The binder covered a largely helical surface of the HTH CENPB-type domain-containing protein from Entelegynae spiders. One end of this surface carried glutamates, a histidine and exposed nonpolar side chains, while the other combined valine and cysteine with glutamines and an adjoining loop.

Target sequence: MSLTPEEQEIRCVQHWFRNWTQPQRAEFLNLLTEKYSPDTLDLGRNFESLRISSNCPSVFDCQLKQFSLWFDEWSFKGKENLNLKLLEVDRPFVELLYSKINLQNQK

Starting sequence of the 80-residue minibinder: SPRPTFMESLMTAAGWYTEVIDEAKAEGLATPDDIAQWYAAKVDVLEMLIDLAEGDPELKEKLEDALEETEEALEEARAQ

The predicted pose of the binder on its target:
């Protein structure tokens, strides 16, 4: 009942992820990988460089837009919890995500 | 600052879906399948909002009316 807003948002993203196709999950992986990049952790580039306007051309794009708005406000624990929730659905996805994040952190 | 609640975020998403549907219908370029995908997404959000509104019977009733209307529109789009 009394889930925090962050917990509700994470469960909502898990719900969408469960229903996404493999190509959609691949696009989501690209977005997540970018959000964990050192440049993106400063938050300065997401909306300006992508030109993601108020129009959402597909349902999936709207869901990604909402996810992005939520994710940028989540605590570190919330971001970890998302990864645990995604792991419940698609373990290979999460393993690939961590592999990509580790490659980004190489100098 | 004021972080939107989950309910407020979902109300915003429902608004986006409604705007896309209205524009698609006005332009006449969307296929029935495109329109059905948007209505299905709106149904999903409305169902979540109804669950959140359990403590507010007047809001819940309005959301259930919107859900029924949206489900009818979805069935019509899929029948084309």
């Amino acid at each position: 009942m009394s889930l925090t807003p962050e917990e509700q948002e994470i469960r909502c993203v898990q719900h969408w992820f469960r229903n996404w196709t493999q190509p959609q999950r691949a696009e989501f992986l690209n977005l997540l990988t970018e959000k964990y990049s050192p440049d993106t952790l400063d938050l300065g580039r997401n909306f300006e460089s992508l030109r993601i306007s108020s129009n959402c051309p597909s349902v999936f794009d709207c869901q990604l837009k909402q996810f992005s708005l939520w994710f940028d406000e989540w605590s570190f624990k919330g971001k970890e919890n998302l990864n645990l929730k995604l792991l419940e659905v698609d373990r290979p996805f999460v393993e690939l995500l961590y592999s990509k994040i580790n490659l980004q952190n190489q100098k | 600052s004021p972080r939107p609640t989950f309910m407020e975020s979902l109300m915003t998403a429902a608004g986006w879906y409604t705007e896309v549907i209205d524009e698609a219908k006005a332009e006449g370029l969307a296929t029935p399948d495109d329109i059905a995908q948007w209505y299905a997404a709106k149904v999903d959000v409305l169902e979540m909002l109804i669950d959140l509104a359990e403590g507010d019977p007047e809001l819940k009733e309005k959301l259930e009316d919107a859900l029924e209307e949206t489900e009818e529109a979805l069935e019509e789009a899929r029948a084309q």

The binder met this surface with its first two helices and its N-terminal loop. Each design was compared with the parent sequence, meaning the best one found up to that point. All structures and changes in binding were computational predictions, and none was confirmed by measurement.

## Design 1: Asp33Glu

Binder Asp33, in the second helix, made no steady contact with the target. Asp33Glu was predicted to leave complex formation essentially unaffected, and was not kept. Glutamate preserved the charge and, although longer, also found no lasting partner.

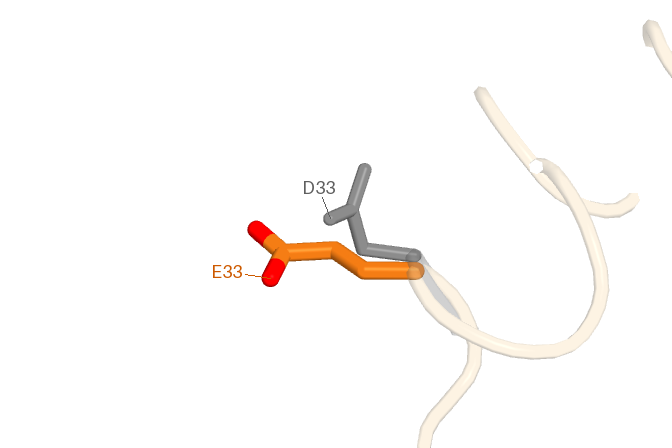
Close-up of Asp33Glu, with the old side chain in gray and the new one in orange; target residues, blue in these close-ups, are too distant to appear here. Each close-up shows one of several predicted models, with close polar atoms joined by dashes; the text goes by what most predictions agree on, which may be fewer bonds.

## Design 2: Ser9Thr

Ser9, in the binder's first helix, lay against target Trp70 and hydrogen-bonded to it. My reading of the prediction was that Ser9Thr left binding about unchanged, so serine stayed. Threonine contacted target Gln66 and Trp70 without the hydrogen bond, while binder Arg3, Trp16 and Tyr17 lost their packing against target Glu73, Lys65 and Cys62, respectively. Either the new packing compensated, or those interactions contributed little.

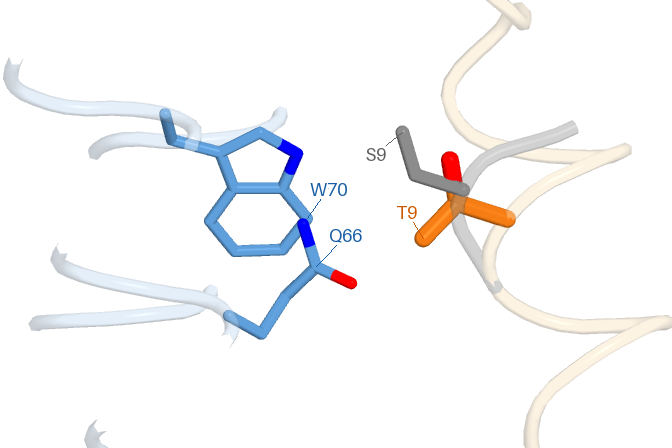
Ser9Thr beside target Gln66 and Trp70.

## Design 3: Ala41Ser

Ala41, in the binder's second helix, rested on target Val59. Modelled in complex with the target, the Ala41Ser variant appeared a far stronger binder and became the parent sequence. Serine still rested on Val59, and the gains lay elsewhere: binder Trp16 reached target Gln66, and binder Tyr17 both packed against and hydrogen-bonded to target Gln63. A small shift in the seating of the first helix may have been responsible, although serine's own contacts did not explain the effect.

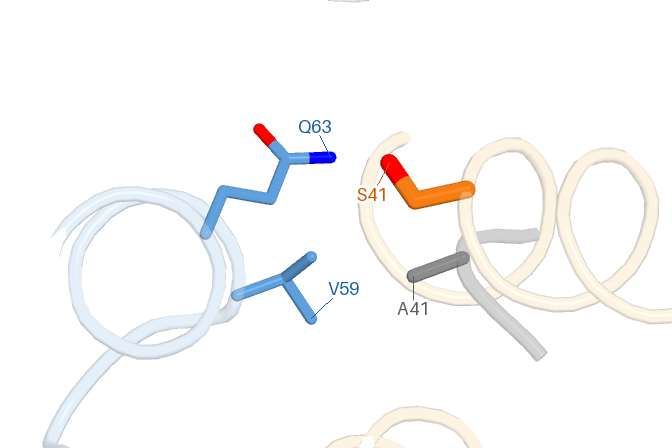
Ala41Ser with target Val59 and Gln63.

## Design 4: Ala13Leu

Binder Ala13, in the first helix, only grazed target Gln66. Ala13Leu was predicted to favor complex formation and was carried forward alongside Ser41. Leucine packed against target Trp16 and Cys62, suggesting that its flexible, nonpolar side chain filled a hydrophobic space beyond the reach of alanine's methyl group.

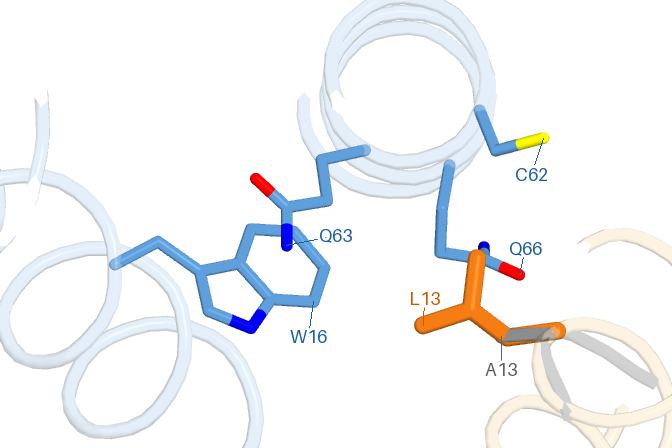
Ala13Leu among target Trp16, Cys62, Gln63 and Gln66.

## Design 5: Met48Ile

Met48, in the binder's second helix, contacted target Cys12. I took the model to indicate that Met48Ile left binding much the same, and methionine was retained. The shorter, branched isoleucine had no steady target contact, while binder Leu10 came to rest on target Trp70. The Cys12 contact therefore seemed dispensable, or was offset by this gain.

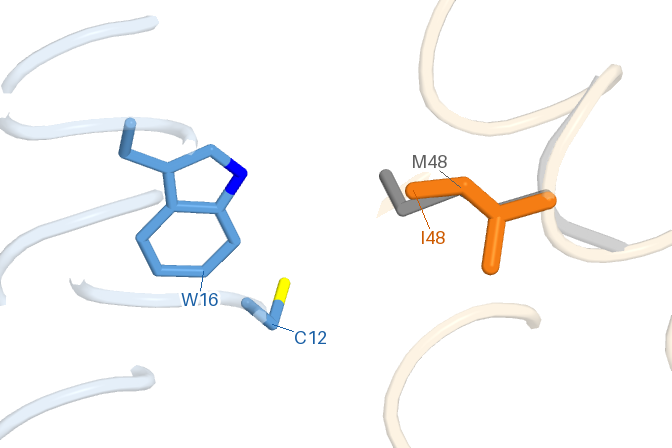
Met48Ile near target Cys12 and Trp16.

## Design 6: Ser41Met

In the parent sequence as it now stood, binder Ser41 only brushed target Val59 and Gln63. The modelled Ser41Met variant seemed no different as a binder and was not adopted. Methionine packed against Val59. Since a long nonpolar residue served about as well here, the earlier benefit of serine could not simply be attributed to its hydroxyl group or small size.

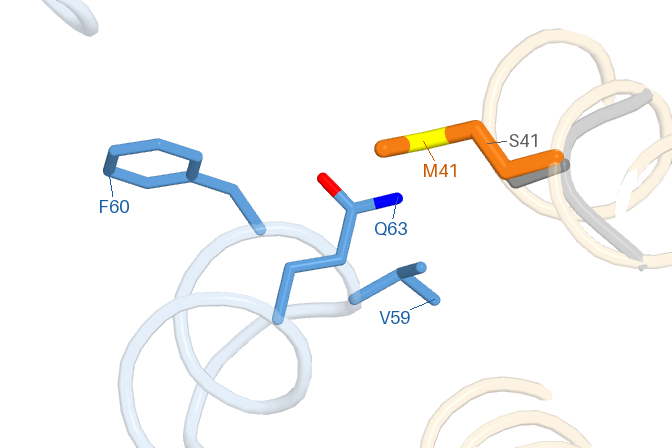
Ser41Met with target Val59, Phe60 and Gln63.

## Design 7: Leu13Phe

Binder Leu13 sat against target Trp16 and Cys62. Leu13Phe was predicted to disfavor complex formation strongly, so leucine remained. Phenylalanine kept both partners and added target Gln63, but binder Tyr17 lost its packing and hydrogen bond with that glutamine, and binder Trp16 lost target Gln66. The rigid ring probably crowded its neighbors, overfilling a space that alanine had underfilled.

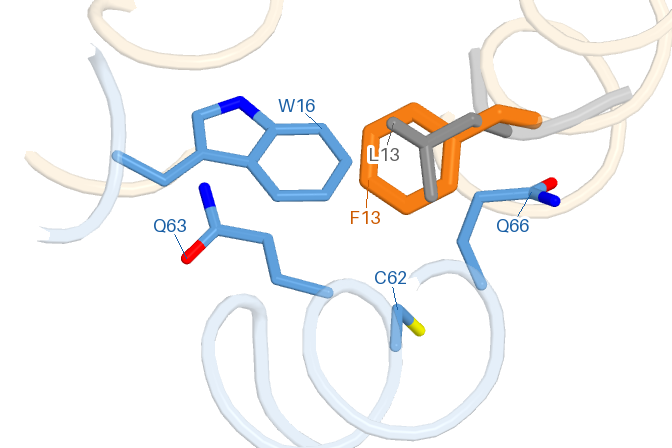
Leu13Phe among target Trp16, Cys62, Gln63 and Gln66.

## Design 8: Trp16Met

The binder's own Trp16, in the first helix, lay across target Cys62, Lys65 and Gln66. My interpretation was that Trp16Met left predicted binding about unchanged, and the parent sequence stood. Methionine retained only Cys62. The indole's broad coverage of the two polar side chains apparently added little, provided that a nonpolar group still met the cysteine.

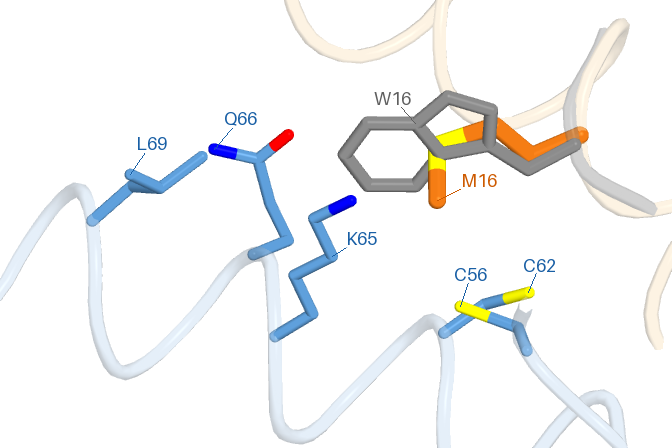
Trp16Met with target Cys56, Cys62, Lys65, Gln66 and Leu69.

## Design 9: Ser9Arg

Binder Ser9 still packed against target Trp70 and shared a hydrogen bond with it. In the modelled complex, the Ser9Arg variant appeared a far weaker binder, and it was discarded. Arginine lost that bond but contacted Trp70 and formed salt bridges with target Glu9 and Glu73, while binder Trp38 gained packing and a backbone hydrogen bond at target Pro57. However, binder Arg3, Leu13 and Trp16 lost target Glu73, Cys62 and Gln66, respectively. Because threonine had shed the same hydrogen bond harmlessly, arginine's bulk and charge were the likelier cause, perhaps by unseating the helix.

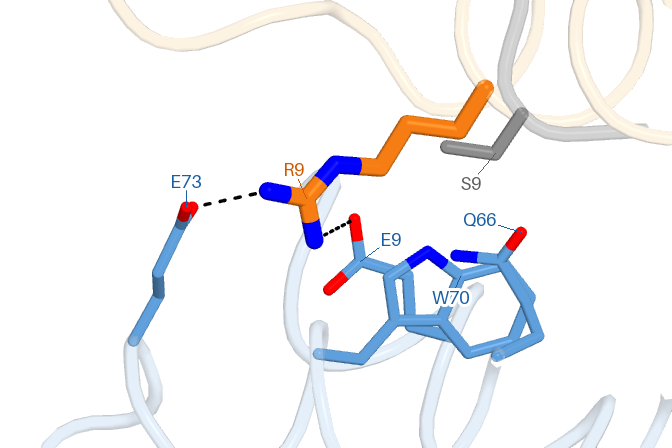
Ser9Arg with target Glu9, Gln66, Trp70 and Glu73.

## Design 10: Phe6Arg

Phe6, near the start of the binder's first helix, nestled among target Gln8, Glu9, Cys12 and Trp70. Phe6Arg was computed to disfavor complex formation severely and was not kept. The variant could not be placed on the target with confidence, leaving its contacts unknown. Despite the nearby glutamate, this site probably needed a hydrophobic ring against Cys12 and Trp70, where a charge would be costly to bury.

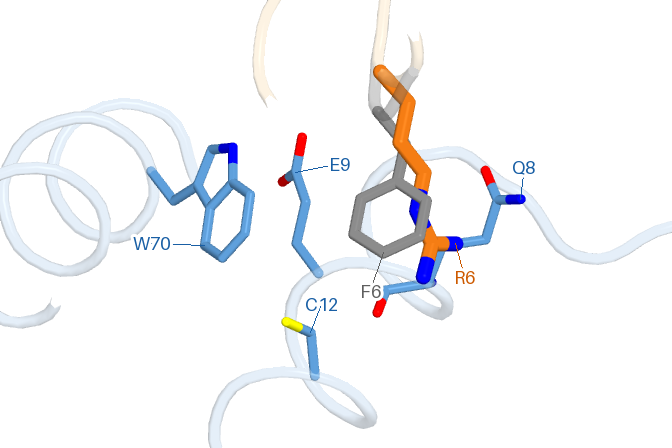
Phe6Arg laid onto the parent sequence's pose, with target Gln8, Glu9, Cys12 and Trp70.

## Design 11: Arg3Met

Arg3, in the binder's N-terminal loop, formed a salt bridge with target Glu9 and leaned on target Glu73. I read the prediction as showing little change in binding for Arg3Met, and arginine was retained. Methionine preserved the Glu73 contact without the salt bridge. Ion pairs exposed to water often contribute little, which may have been the case here.

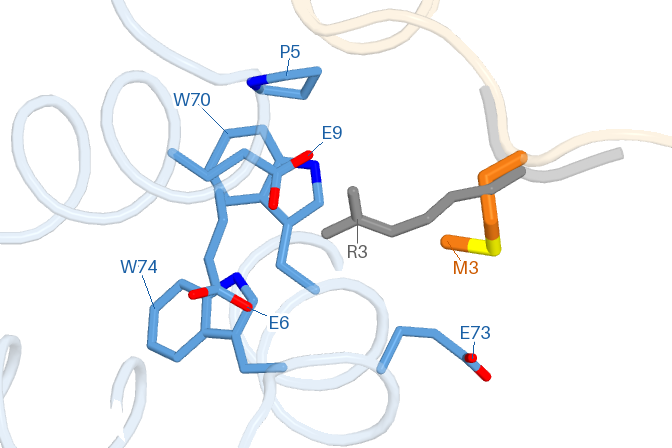
Arg3Met with target Pro5, Glu6, Glu9, Trp70, Glu73 and Trp74.

## Design 12: Trp38Asp

Binder Trp38, in the second helix, covered target Ser58 and Val59. Modelled with the target, the Trp38Asp variant seemed an equivalent binder and did not replace the parent sequence. Aspartate touched only Val59. Tolerance of so drastic a change in size and charge suggested a peripheral position, open to solvent.

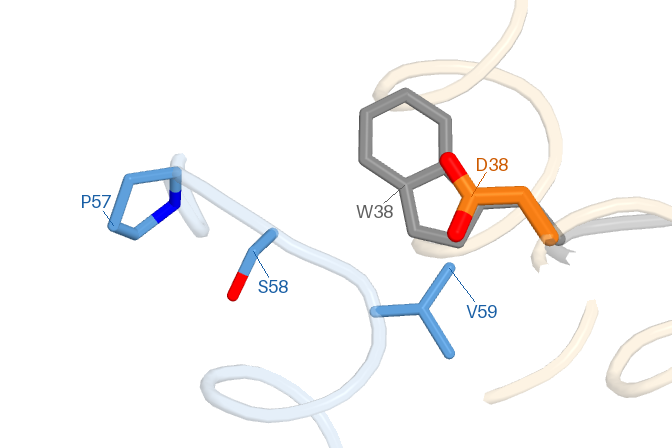
Trp38Asp beside target Pro57, Ser58 and Val59.

## Design 13: Val20Pro

Val20, in the binder's first helix, packed against Cys56 and Ser58 in the target's loop. Val20Pro was predicted to disfavor complex formation, so valine stayed. Proline only skimmed Cys56, and binder Tyr17 no longer packed against target Gln63. Lacking an amide hydrogen for the helical hydrogen bond, proline may have distorted the helix that carried much of the interface.

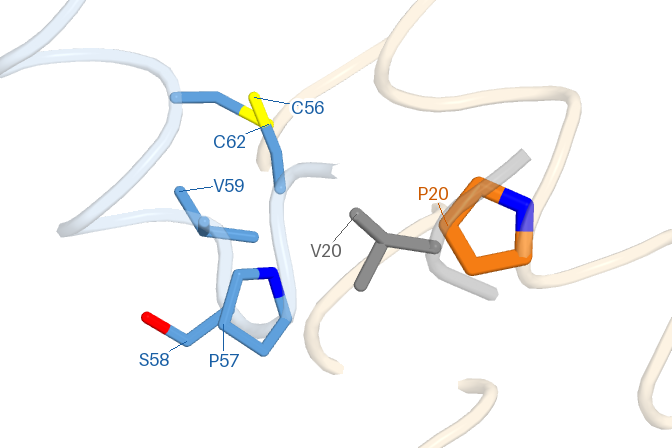
Val20Pro with target Cys56, Pro57, Ser58, Val59 and Cys62.

## Design 14: Val20Gly

Binder Val20, with its contacts to target Cys56 and Ser58, was next replaced by glycine. My reading was that Val20Gly left predicted binding about unchanged, and it was not carried forward. Glycine made no steady contact, and binder Tyr17 again lost its packing on target Gln63. Meanwhile, binder Trp16 reached target Cys56, and binder Trp38 reached target Pro57 and Cys62. These neighbors may have compensated, and the comparison pointed to backbone strain, more than lost packing, as the trouble with proline.

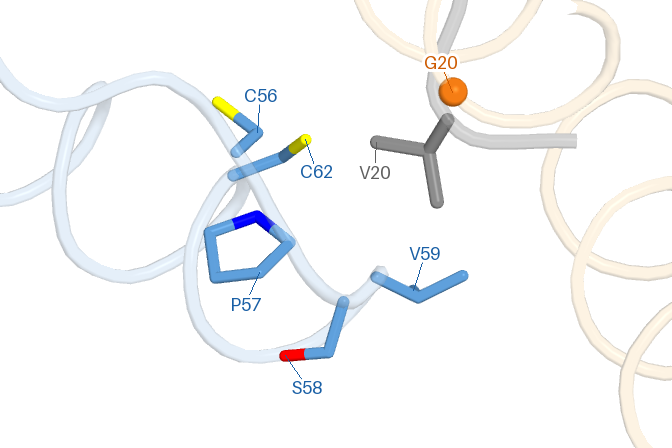
Val20Gly with target Cys56, Pro57, Ser58, Val59 and Cys62.

## Design 15: Pro4Asn

Pro4, in the binder's N-terminal loop, had no persistent partner on the target. The Pro4Asn variant, in its modelled complex, appeared neither stronger nor weaker as a binder and was set aside. Asparagine made only glancing contact with target Glu9, consistent with a position at the margin of the interface.

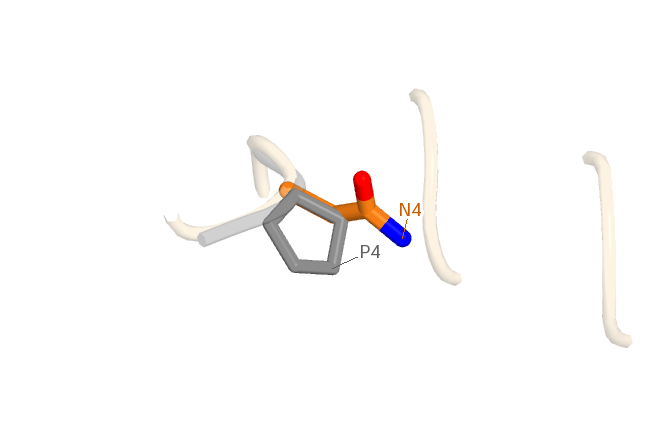
Pro4Asn, with no target residue near enough to be drawn.

## Design 16: Tyr17Leu

Tyr17, in the binder's first helix, packed against target Val59, Cys62 and Gln63 and hydrogen-bonded to the glutamine. Tyr17Leu was predicted to disfavor complex formation greatly, and tyrosine was retained. Leucine held only Cys62, while binder Arg3 lost target Glu73 and binder Val20 lost target Ser58. Tyrosine probably suited this mixed surface by combining a broad ring with a polar tip, although this substitution could not separate their contributions.

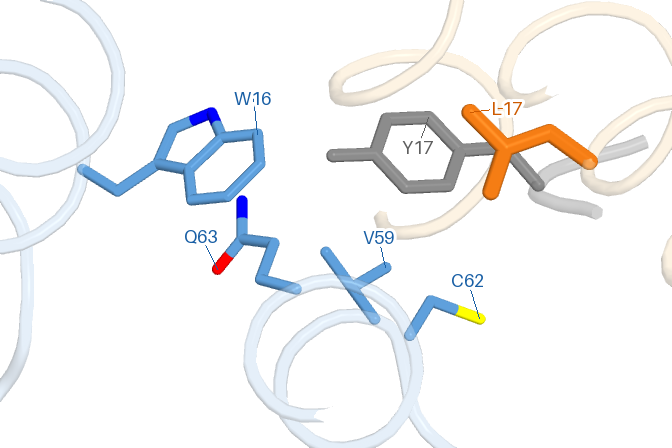
Tyr17Leu among target Trp16, Val59, Cys62 and Gln63.

## Design 17: Leu10Phe

Binder Leu10, in the first helix, made only light contact with target Cys12 and Trp70. I judged from the prediction that Leu10Phe weakened binding drastically, and it was not adopted. No reliable arrangement of the complex emerged, so contacts could not explain the result. The larger ring may have obstructed the target's approach or disturbed the binder's own packing.

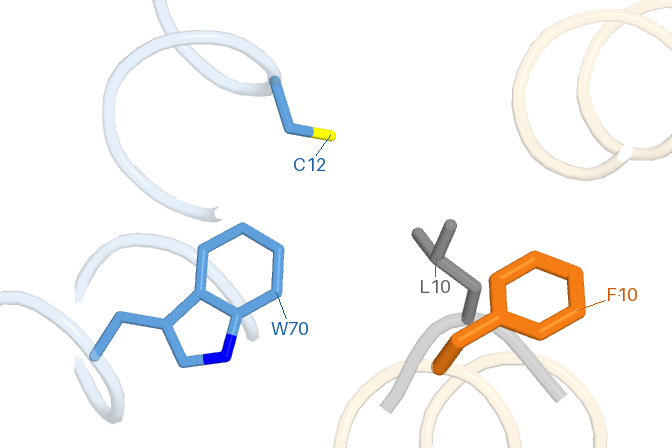
Leu10Phe near target Cys12 and Trp70.

## The final design and the target's preferences

The best design overall was Ala13Leu/Ala41Ser. It was predicted to bind far better than the starting sequence, and its interface was modelled with confidence.

Final sequence: SPRPTFMESLMTLAGWYTEVIDEAKAEGLATPDDIAQWYASKVDVLEMLIDLAEGDPELKEKLEDALEETEEALEEARAQ

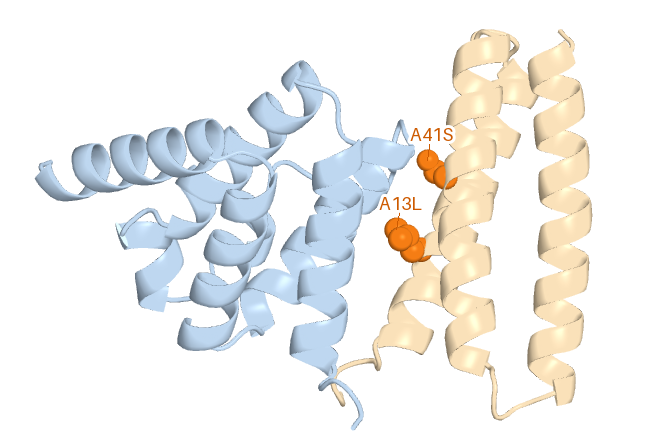
The whole final complex, with the target in pale blue, the binder in pale orange and the side chains introduced by Ala13Leu/Ala41Ser as orange spheres.

The predictions favored an interface carried by one face of the binder's first helix. They called for a hydrophobic ring such as Phe6 against target Cys12 and Trp70, a medium-sized aliphatic residue such as Leu13 against target Trp16 and Cys62, and Tyr17 spanning target Val59 and Cys62 while hydrogen-bonding to Gln63. Binder position 9 suited a small residue, serine or threonine, and position 10 preferred leucine to phenylalanine. In the second helix, serine was favored over alanine at position 41, with methionine comparable to serine. Binder Asp44 hydrogen-bonded to target His15 in both the starting and final designs, but its importance was untested.

Binder positions 3, 4, 16, 33, 38 and 48 each tolerated the substitution tried, and position 20 accepted glycine. The predictions argued against arginine at positions 6 and 9, phenylalanine at 10 and 13, leucine at 17 and proline at 20. Overall, they favored side chains that fitted closely along the first helix over bulkier ones that gained contacts at their neighbors' expense.